The target is a DUF5615 domain-containing protein.

Target sequence: MIRLLLDEMLSGTIARQLRERGHDVRSIVESAGQAGCSDAEVLELATREERIVVTLNVADFVSLDRDWAAQGRMHNGIILVSSRRFPQNASFIGGLVTALDAAAASGALPGPGTTRFL

Starting binder sequence: MTLWERLPPSEREAARRVLAERIGFPEAEIEEAIEDFEDQAREKAPPSGAEAEFRRQIRKLISQ

Predicted structure:
Amino acid sequence: MIRLLLDEMLSGTIARQLRERGHDVRSIVESAGQAGCSDAEVLELATREERIVVTLNVADFVSLDRDWAAQGRMHNGIILVSSRRFPQNASFIGGLVTALDAAAASGALPGPGTTRFL
Amino acid sequence: MTLWERLPPSEREAARRVLAERIGFPEAEIEEAIEDFEDQAREKAPPSGAEAEFRRQIRKLISQ
């Protein structure tokens, strides 16, 4: 079981399918009143709830990771989803669900303060 | 020629160092991050502004 927060670019369907597989997954798009959250607010929410962020917005979250490290702040992990490895085609949702489920099973997830590509 | 290749060598070296040492990416992920930075710059900006956006991202990354 893993605890994730999917940013607003990722469909709530991904979160629901991961929950069906027994994981504790939330998404920004499923959260009331969270439309328009900044990436910084997403990272703060995920950290408060002890969740790993999952995001397509590689550049902004890498910059946030650097900013937090410079401030002595620690997040609960960031998973970066590469558009090259996970093209946003008809297989995107299923592919991402499968990959995150497999990462949970193998324990190949970032720890606190760590950012990694899926 | 990629937008990465248009950067001064000193900026490329500084960016790779931050990715390796501050972020902690293994070598393969450094290359993937650079490619994604370029792809995202091209998506966020009109074609005439993609290089400026990419430089902005890189300079933000390497600044204190």
């Amino acid at each position: 079981m893993i605890r994730l927060l999917l940013d607003e670019m990722l469909s709530g369907t991904i979160a629901r399918q991961l929950r069906e597989r027994g994981h504790d997954v939330r998404s920004i798009v499923e959260s009331a009143g969270q439309a328009g959250c900044s990436d910084a607010e997403v990272l703060e929410l995920a950290t408060r709830e002890e969740r790993i962020v999952v995001t397509l917005n590689v550049a902004d979250f890498v910059s946030l990771d650097r900013d937090w490290a410079a401030q002595g702040r620690m997040h609960n992990g960031i998973i970066l989803v590469s558009s090259r490895r996970f093209p946003q085609n008809a297989s995107f949702i299923g592919g991402l669900v499968t990959a995150l489920d497999a990462a949970a099973a193998s324990g190949a997830l970032p720890g606190p303060g760590t950012t990694r590509f899926l | 020629m990629t937008l990465w290749e248009r950067l001064p060598p000193s900026e490329r070296e500084a960016a790779r160092r931050v990715l390796a040492e501050r972020i902690g990416f293994p070598e393969a992920e450094i290359e993937e991050a650079i490619e994604d930075f370029e792809d995202q710059a091209r998506e966020k900006a009109p074609p005439s502004g993609a290089e400026a956006e990419f430089r902005r991202q890189i300079r933000k990354l390497i600044s204190q």

All structures here are predicted, and each effect comes from comparing computed interfaces, not from measurement.

Relative to the starting binder, which serves as the baseline, Ala33Lys greatly weakens the predicted association. Ala33, in the binder's second helix, rests against target Phe117, whereas the lysine variant has no reliable placement on the target. A long, charged side chain probably fits poorly where a methyl group meets an aromatic ring. The mutation is discarded.

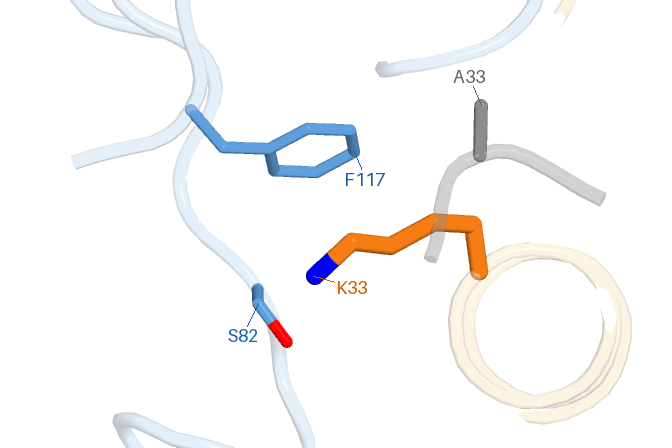
Ala33Lys, with the old side chain in gray, the new one in orange, and target Ser82 and Phe117 in blue. Dashes in these pictures mark polar contacts in a single prediction; the text goes by what most predictions agree on, which may be fewer bonds.

With Phe37Glu and Lys44Arg, both in helix 2, the design is predicted to bind far worse. Binder Phe37 covers target Val58, Ala59 and Val62, while Lys44 forms a salt bridge with target Asp60. No convincing complex remains after the mutations. Arginine preserves the positive charge, so the likelier culprit is glutamate facing a nonpolar patch. The baseline stands.

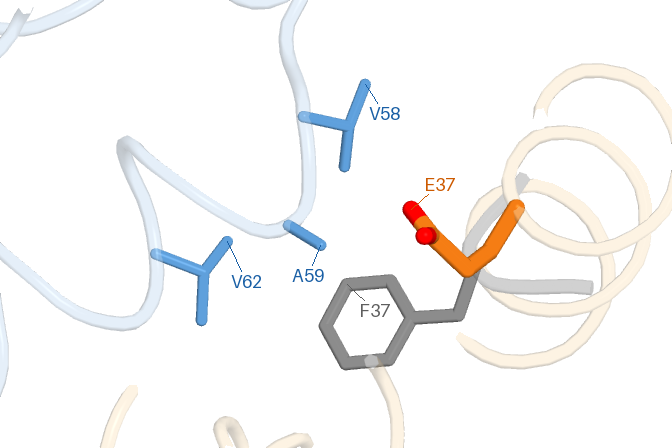
Phe37Glu beside target Val58, Ala59 and Val62.

When Phe25Leu, Glu29Leu and Lys60Glu are set together against the baseline, predicted binding is far inferior. Phe25, in a binder loop, nestles among target Val62, Leu80, Thr115 and Phe117. Binder Glu29 hydrogen-bonds to the backbone of that same Phe117, and Lys60 touches target Ser63. The variant lacks a dependable bound arrangement, so the losses cannot be separated, and all three mutations are dropped.

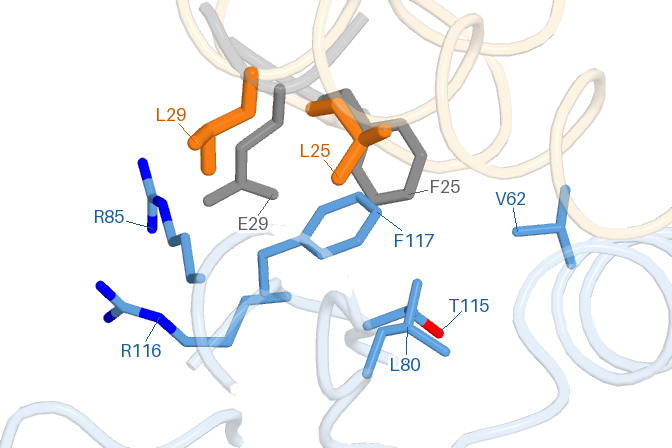
Phe25Leu and Glu29Leu with target Val62, Leu80, Thr115 and Phe117.

Ser48Gly appears neutral for predicted binding. Neither side chain at this loop position makes a lasting contact with the target, which probably explains the indifference. Serine stays.

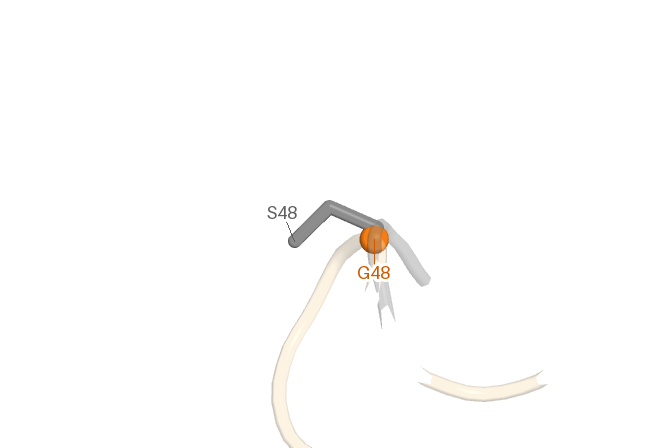
Ser48Gly, with no target residue near enough to draw.

Prediction places Asp36Ala far above the baseline. Both side chains lie against target Val58 from helix 2, but removing the carboxylate may spare the cost of stripping water from a charge beside a nonpolar group. Binder Gln40 also gains hydrogen bonds to the target's Asn57 and Val58 backbone, plus contact with its Ala59, although binder Phe37 loses touch with Val58. This design becomes the baseline.

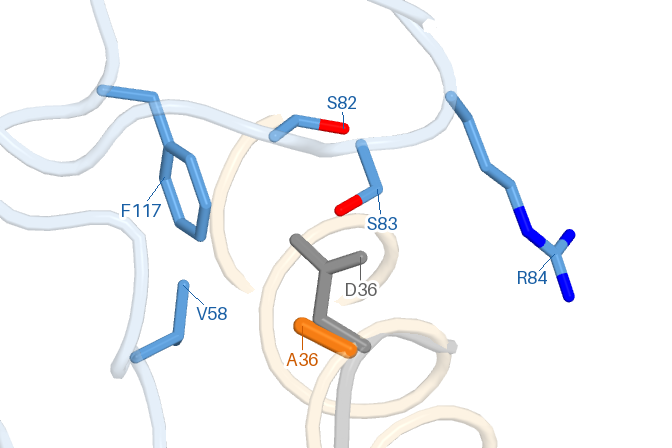
Asp36Ala among target Val58, Ser82, Arg84 and Phe117.

Compared with the new baseline, Leu19Thr, Glu29Arg and Glu32Leu sharply weaken the modelled association. Binder position 19 loses a faint contact with target Val62, Arg29 lacks the hydrogen bond to the backbone of target Phe117, and Leu32 touches target Arg85 without the former salt bridge. Trading two acids for a base and a leucine plausibly suits this arginine-rich surface poorly. None is kept.

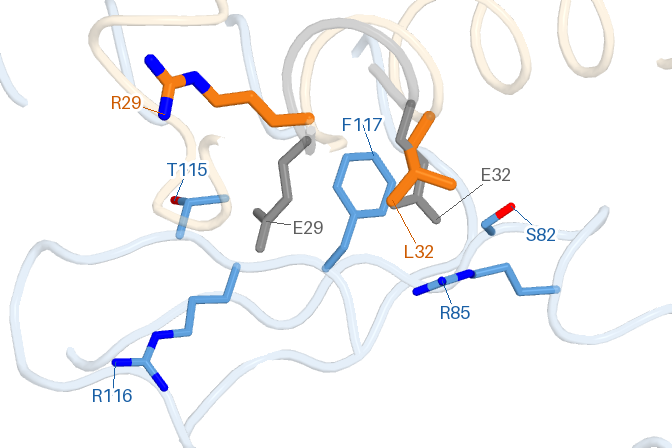
Glu29Arg and Glu32Leu near target Ser82, Arg85, Arg116 and Phe117.

The design carrying Ile23Val, Gly49Leu and Gln57Arg is expected to bind better. In helix 3, Gln57 only grazes target Ala59, whereas Arg57 forms a salt bridge with target Asp60. Binder Lys60 gains another with target Asp67. In helix 1, the shorter Val23 keeps contact with the target's Arg66 but leaves its Val62 and Asp65, and loop position 49 remains off the interface. The new charge pairs may explain the gain, though no mutation is isolated. All three enter the baseline.

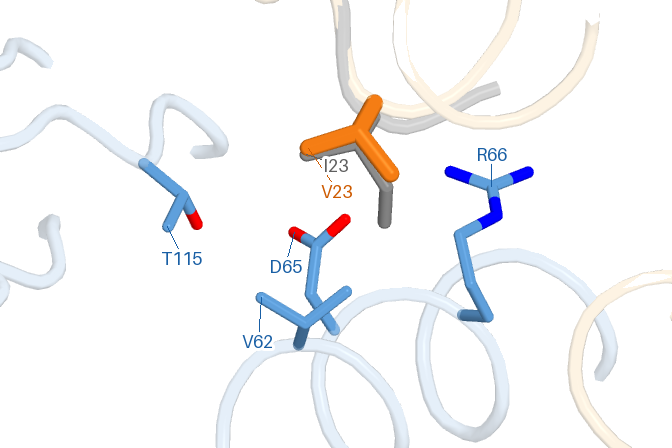
Ile23Val beside target Val62, Asp65, Arg66 and Thr115.

Set against this baseline, Phe25Leu with Leu61Tyr proves far inferior in predicted binding. Tyr61 turns slight helix 3 contacts into packing against target Val62, Ser63 and Arg66. Leu25, however, merely brushes target Thr115 and gives up the target's Val62, Leu80 and Phe117. Hydrophobicity alone seems insufficient at a site that suits a broad ring. Both mutations are rejected.

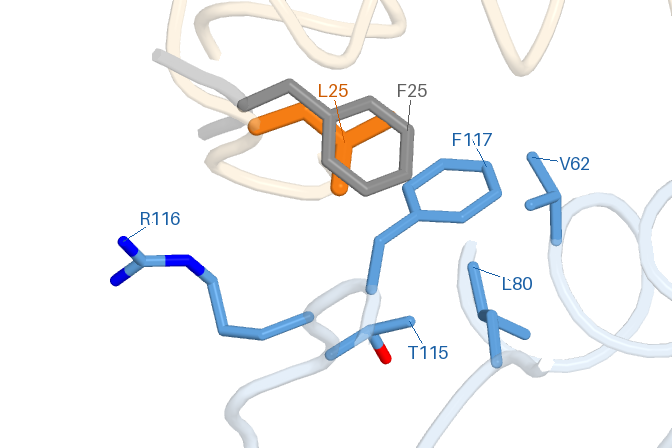
Phe25Leu among target Val62, Leu80, Thr115 and Phe117.

Gly24Glu, Pro26Arg and Glu35Ala together seem to hurt predicted binding. The binder loop loses the backbone hydrogen bond from Gly24 to target Arg116, along with the packing of Pro26 on that arginine. Ala35, in helix 2, cannot maintain the salt bridge to target Arg84. Either a reshaped loop or the missing charge could be responsible, and the baseline is unchanged.

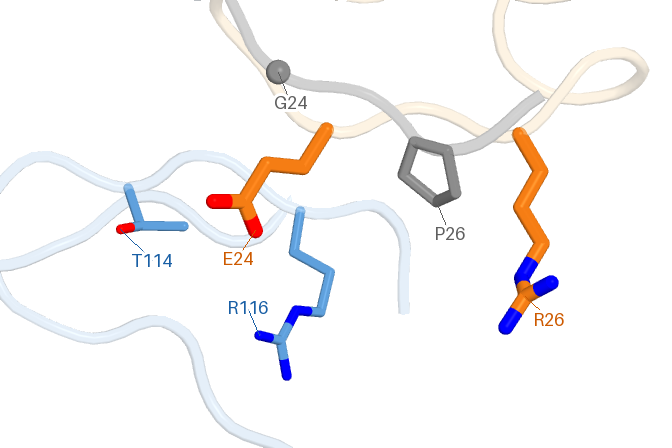
Gly24Glu and Pro26Arg near target Thr114 and Arg116.

The calculation puts Phe37Leu far below the baseline. Leucine still touches target Ala59 but no longer reaches target Val62, and the salt bridges made by binder Arg57 and Lys60 both disappear. This suggests that the ring both covers the nonpolar patch and helps position helix 3. Phenylalanine stays.

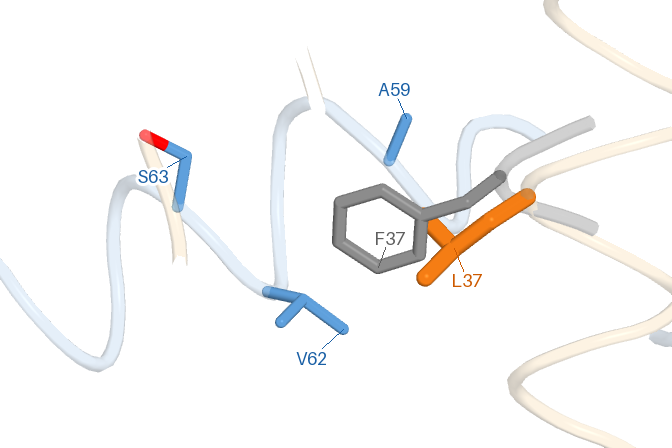
Phe37Leu facing target Ala59, Val62 and Ser63.

Relative to the baseline, Glu35Asp and Gln64Asn leave the predicted association about the same. Asp35 preserves the salt bridge to target Arg84, so charge may matter more than length there. At the binder's C terminus, Asn64 keeps contact with target Arg66 but loses the hydrogen bond to target Asp67. Binder Glu32 also loses its salt bridge, with little apparent cost. Neither mutation is adopted.

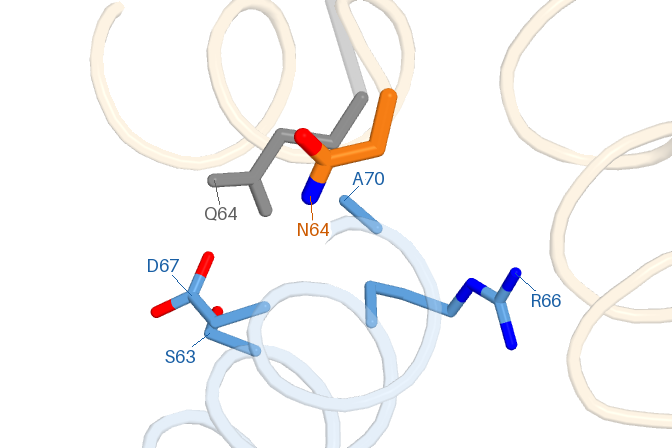
Gln64Asn alongside target Ser63, Arg66, Asp67 and Ala70.

For Glu29Lys with Lys44Tyr, the prediction is much poorer binding. Lys29 still lies against target Phe117, but it loses the hydrogen bond to that residue's backbone and brings a positive charge close to target Arg85. Tyr44 gives up the salt bridge to target Asp60. The charge reversal at position 29 is a plausible cause, although the pair cannot be disentangled. Both are discarded.

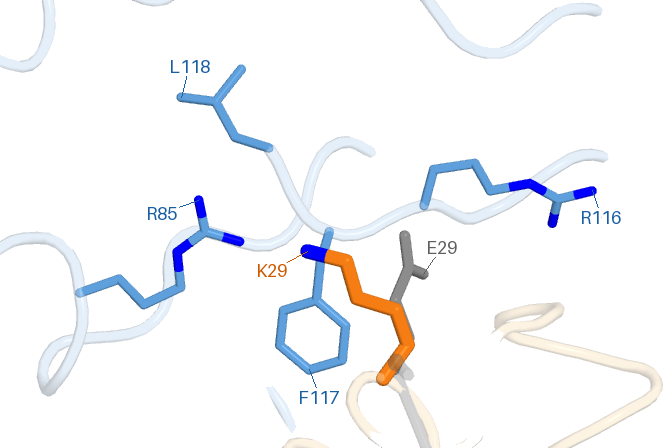
Glu29Lys near target Arg85, Arg116 and Phe117.

Weighed against the baseline, Phe25Ser with Leu61Arg is far inferior in modelled binding. Arg61 gains a salt bridge to target Asp67, but the small, polar Ser25 only skims target Arg116 and Phe117, and the binder shifts on the target. An added charge pair apparently cannot make up for vacating the hydrophobic site. The baseline holds.

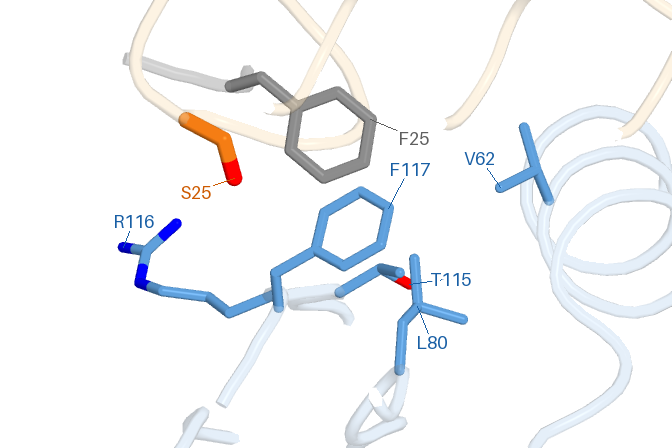
Phe25Ser among target Val62, Leu80, Thr115, Arg116 and Phe117.

Ala36Val with Arg57Lys appears to reduce predicted binding. Val36 keeps contact with target Val58 and adds target Ser82, while Lys57 retains the salt bridge to target Asp60, so the direct contacts do not explain the decline. Elsewhere, binder Arg22 and Val23 lose target Arg66, and binder Gln40 no longer packs against target Ala59, perhaps because extra bulk alters how the binder sits. Neither mutation is retained.

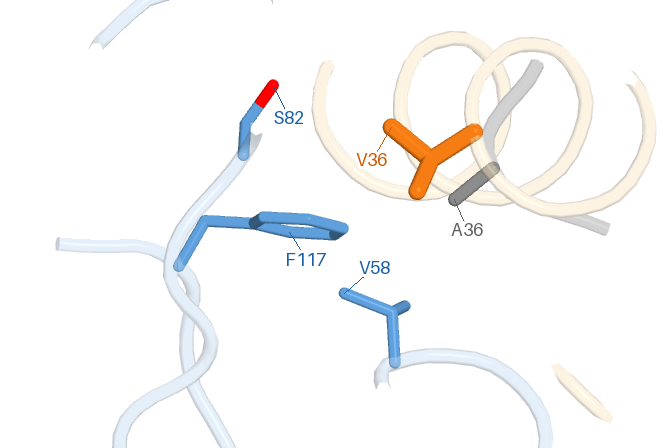
Ala36Val beside target Val58, Ser82 and Phe117.

Glu32Leu with Gln40Tyr is computed to be roughly level with the baseline. Leu32 stays against target Ser82 and Phe117 and touches target Arg85, without the glutamate's polar bonds. Tyr40 preserves contact with target Ala59 and a hydrogen bond to target Asp60, while binder Lys44 loses its salt bridge. Leucine thus seems tolerable at position 32, which points to Glu29Arg or Leu19Thr in the earlier design containing it. The baseline is kept.

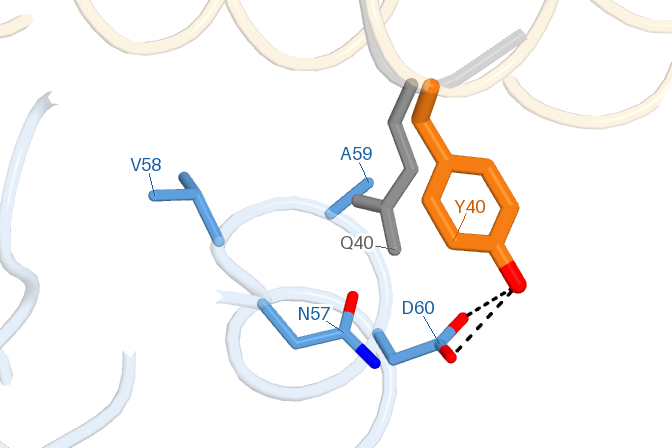
Gln40Tyr next to target Asn57, Val58, Ala59 and Asp60.

Against the baseline, Glu32Arg, Ala33Asp and Ala36Val severely weaken the predicted association. The original helix 2 residues pair with target Arg85 and cover target Phe117 and Val58, but the variant finds no trustworthy bound position. Arginine facing arginine, an acid against a ring and added bulk could each contribute. All are dropped.

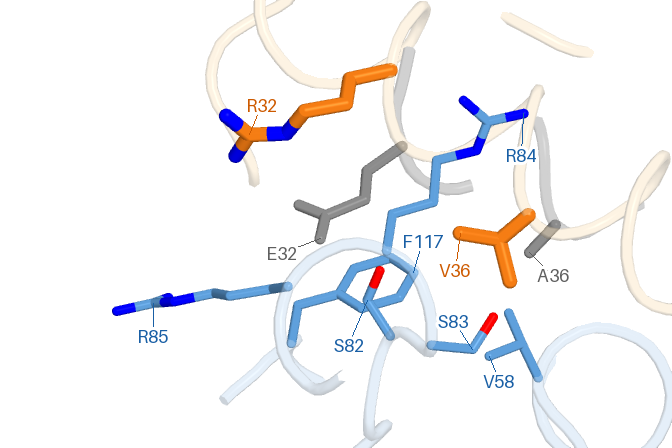
Glu32Arg and Ala36Val with target Val58, Ser82, Arg84, Arg85 and Phe117.

With Val23Gln, Lys60Leu and Gln64Trp, the design is expected to bind far worse. Gln23 exchanges packing on target Arg66 for a hydrogen bond to target Asp65. Leu60 and Trp64 forfeit the polar bonds to target Asp67, although the tryptophan extends to target Ala70. Binder Phe25 also loses target Leu80, and binder Glu29 its hydrogen bond, suggesting that the disturbance spreads. The baseline remains.

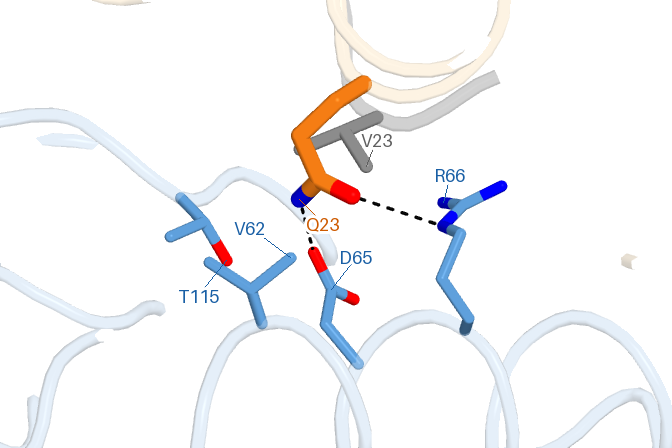
Val23Gln near target Val62, Asp65, Arg66 and Thr115.

When Phe37Tyr with Lys44Gln is compared with the baseline, its predicted binding is superior. Tyr37 keeps a ring on target Ala59 and Val62, while Gln44 loses the salt bridge to target Asp60. Binder Arg57 gains contact with target Ala59, and binder Lys60 and Gln64 gain hydrogen bonds to target Ser63, with Lys60 releasing target Asp67. Helix 3 may settle more favorably, but neither mutation can be credited alone. Both join the baseline.

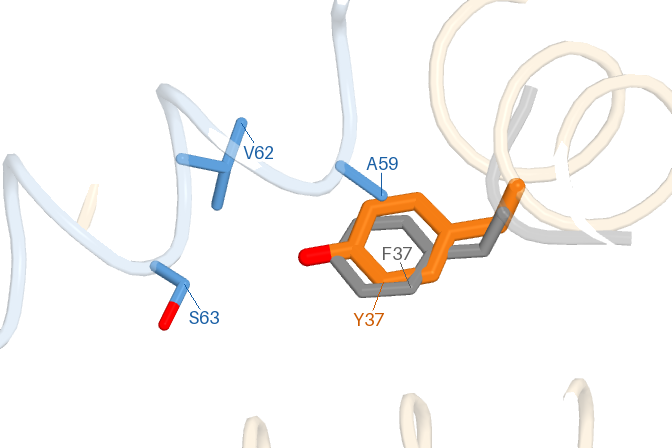
Phe37Tyr facing target Ala59, Val62 and Ser63.

Ala33Gly, Ala36Leu and Arg57Tyr together seem to harm predicted binding greatly. Gly33 nearly loses target Phe117, and Tyr57 keeps target Ala59 but not the salt bridge to target Asp60. Leu36 spreads from the target's Val58 to its Ser82, Arg84 and Phe117, yet binder Phe25 loses target Val62. The larger side chain may wedge the surfaces apart, though the other losses could matter as much. None is carried forward.

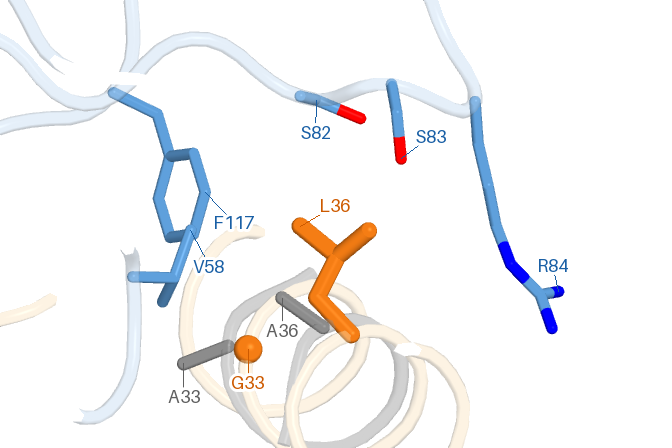
Ala33Gly and Ala36Leu among target Val58, Ser82, Arg84 and Phe117.

The best design overall combines Ile23Val, Asp36Ala, Phe37Tyr, Lys44Gln, Gly49Leu and Gln57Arg. Its interface is modelled with confidence, and it is predicted to bind far better than the starting binder.

Final binder sequence: MTLWERLPPSEREAARRVLAERVGFPEAEIEEAIEAYEDQAREQAPPSLAEAEFRRRIRKLISQ

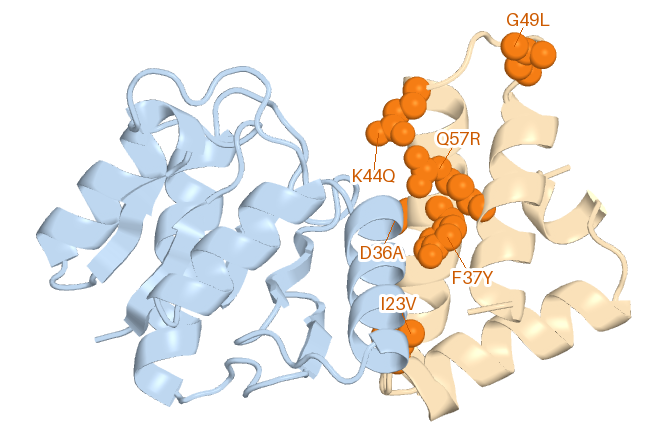
The final complex, with the target in pale blue, the binder in pale orange, and side chains that differ from the start as orange spheres.

For this target, the predictions favor two aromatic anchors on the binder: phenylalanine at position 25, among target Val62, Leu80, Thr115 and Phe117, and tyrosine or phenylalanine at 37, over target Ala59 and Val62. Between them, alanine is favored at binder positions 33 and 36, where helix 2 meets target Phe117 and Val58.

Around this nonpolar center, the favored designs offer complementary polar groups. Binder Glu29 bonds to the backbone of target Phe117 and pairs with target Arg116, acids at 35 and 39 meet target Arg84, and binder Arg57 meets target Asp60. Side chains at binder positions 40, 60 and 64 supply hydrogen bonds, while the salt bridges from 32 and 44 appear dispensable.

The predictions argue against leucine or a small polar or acidic residue in place of the anchor rings, and against charge at 33 or 36. Less certainly, since these mutations come only in combinations, they also disfavor added bulk at 36, a positive charge at 29, and replacing the loop's Gly24 and Pro26.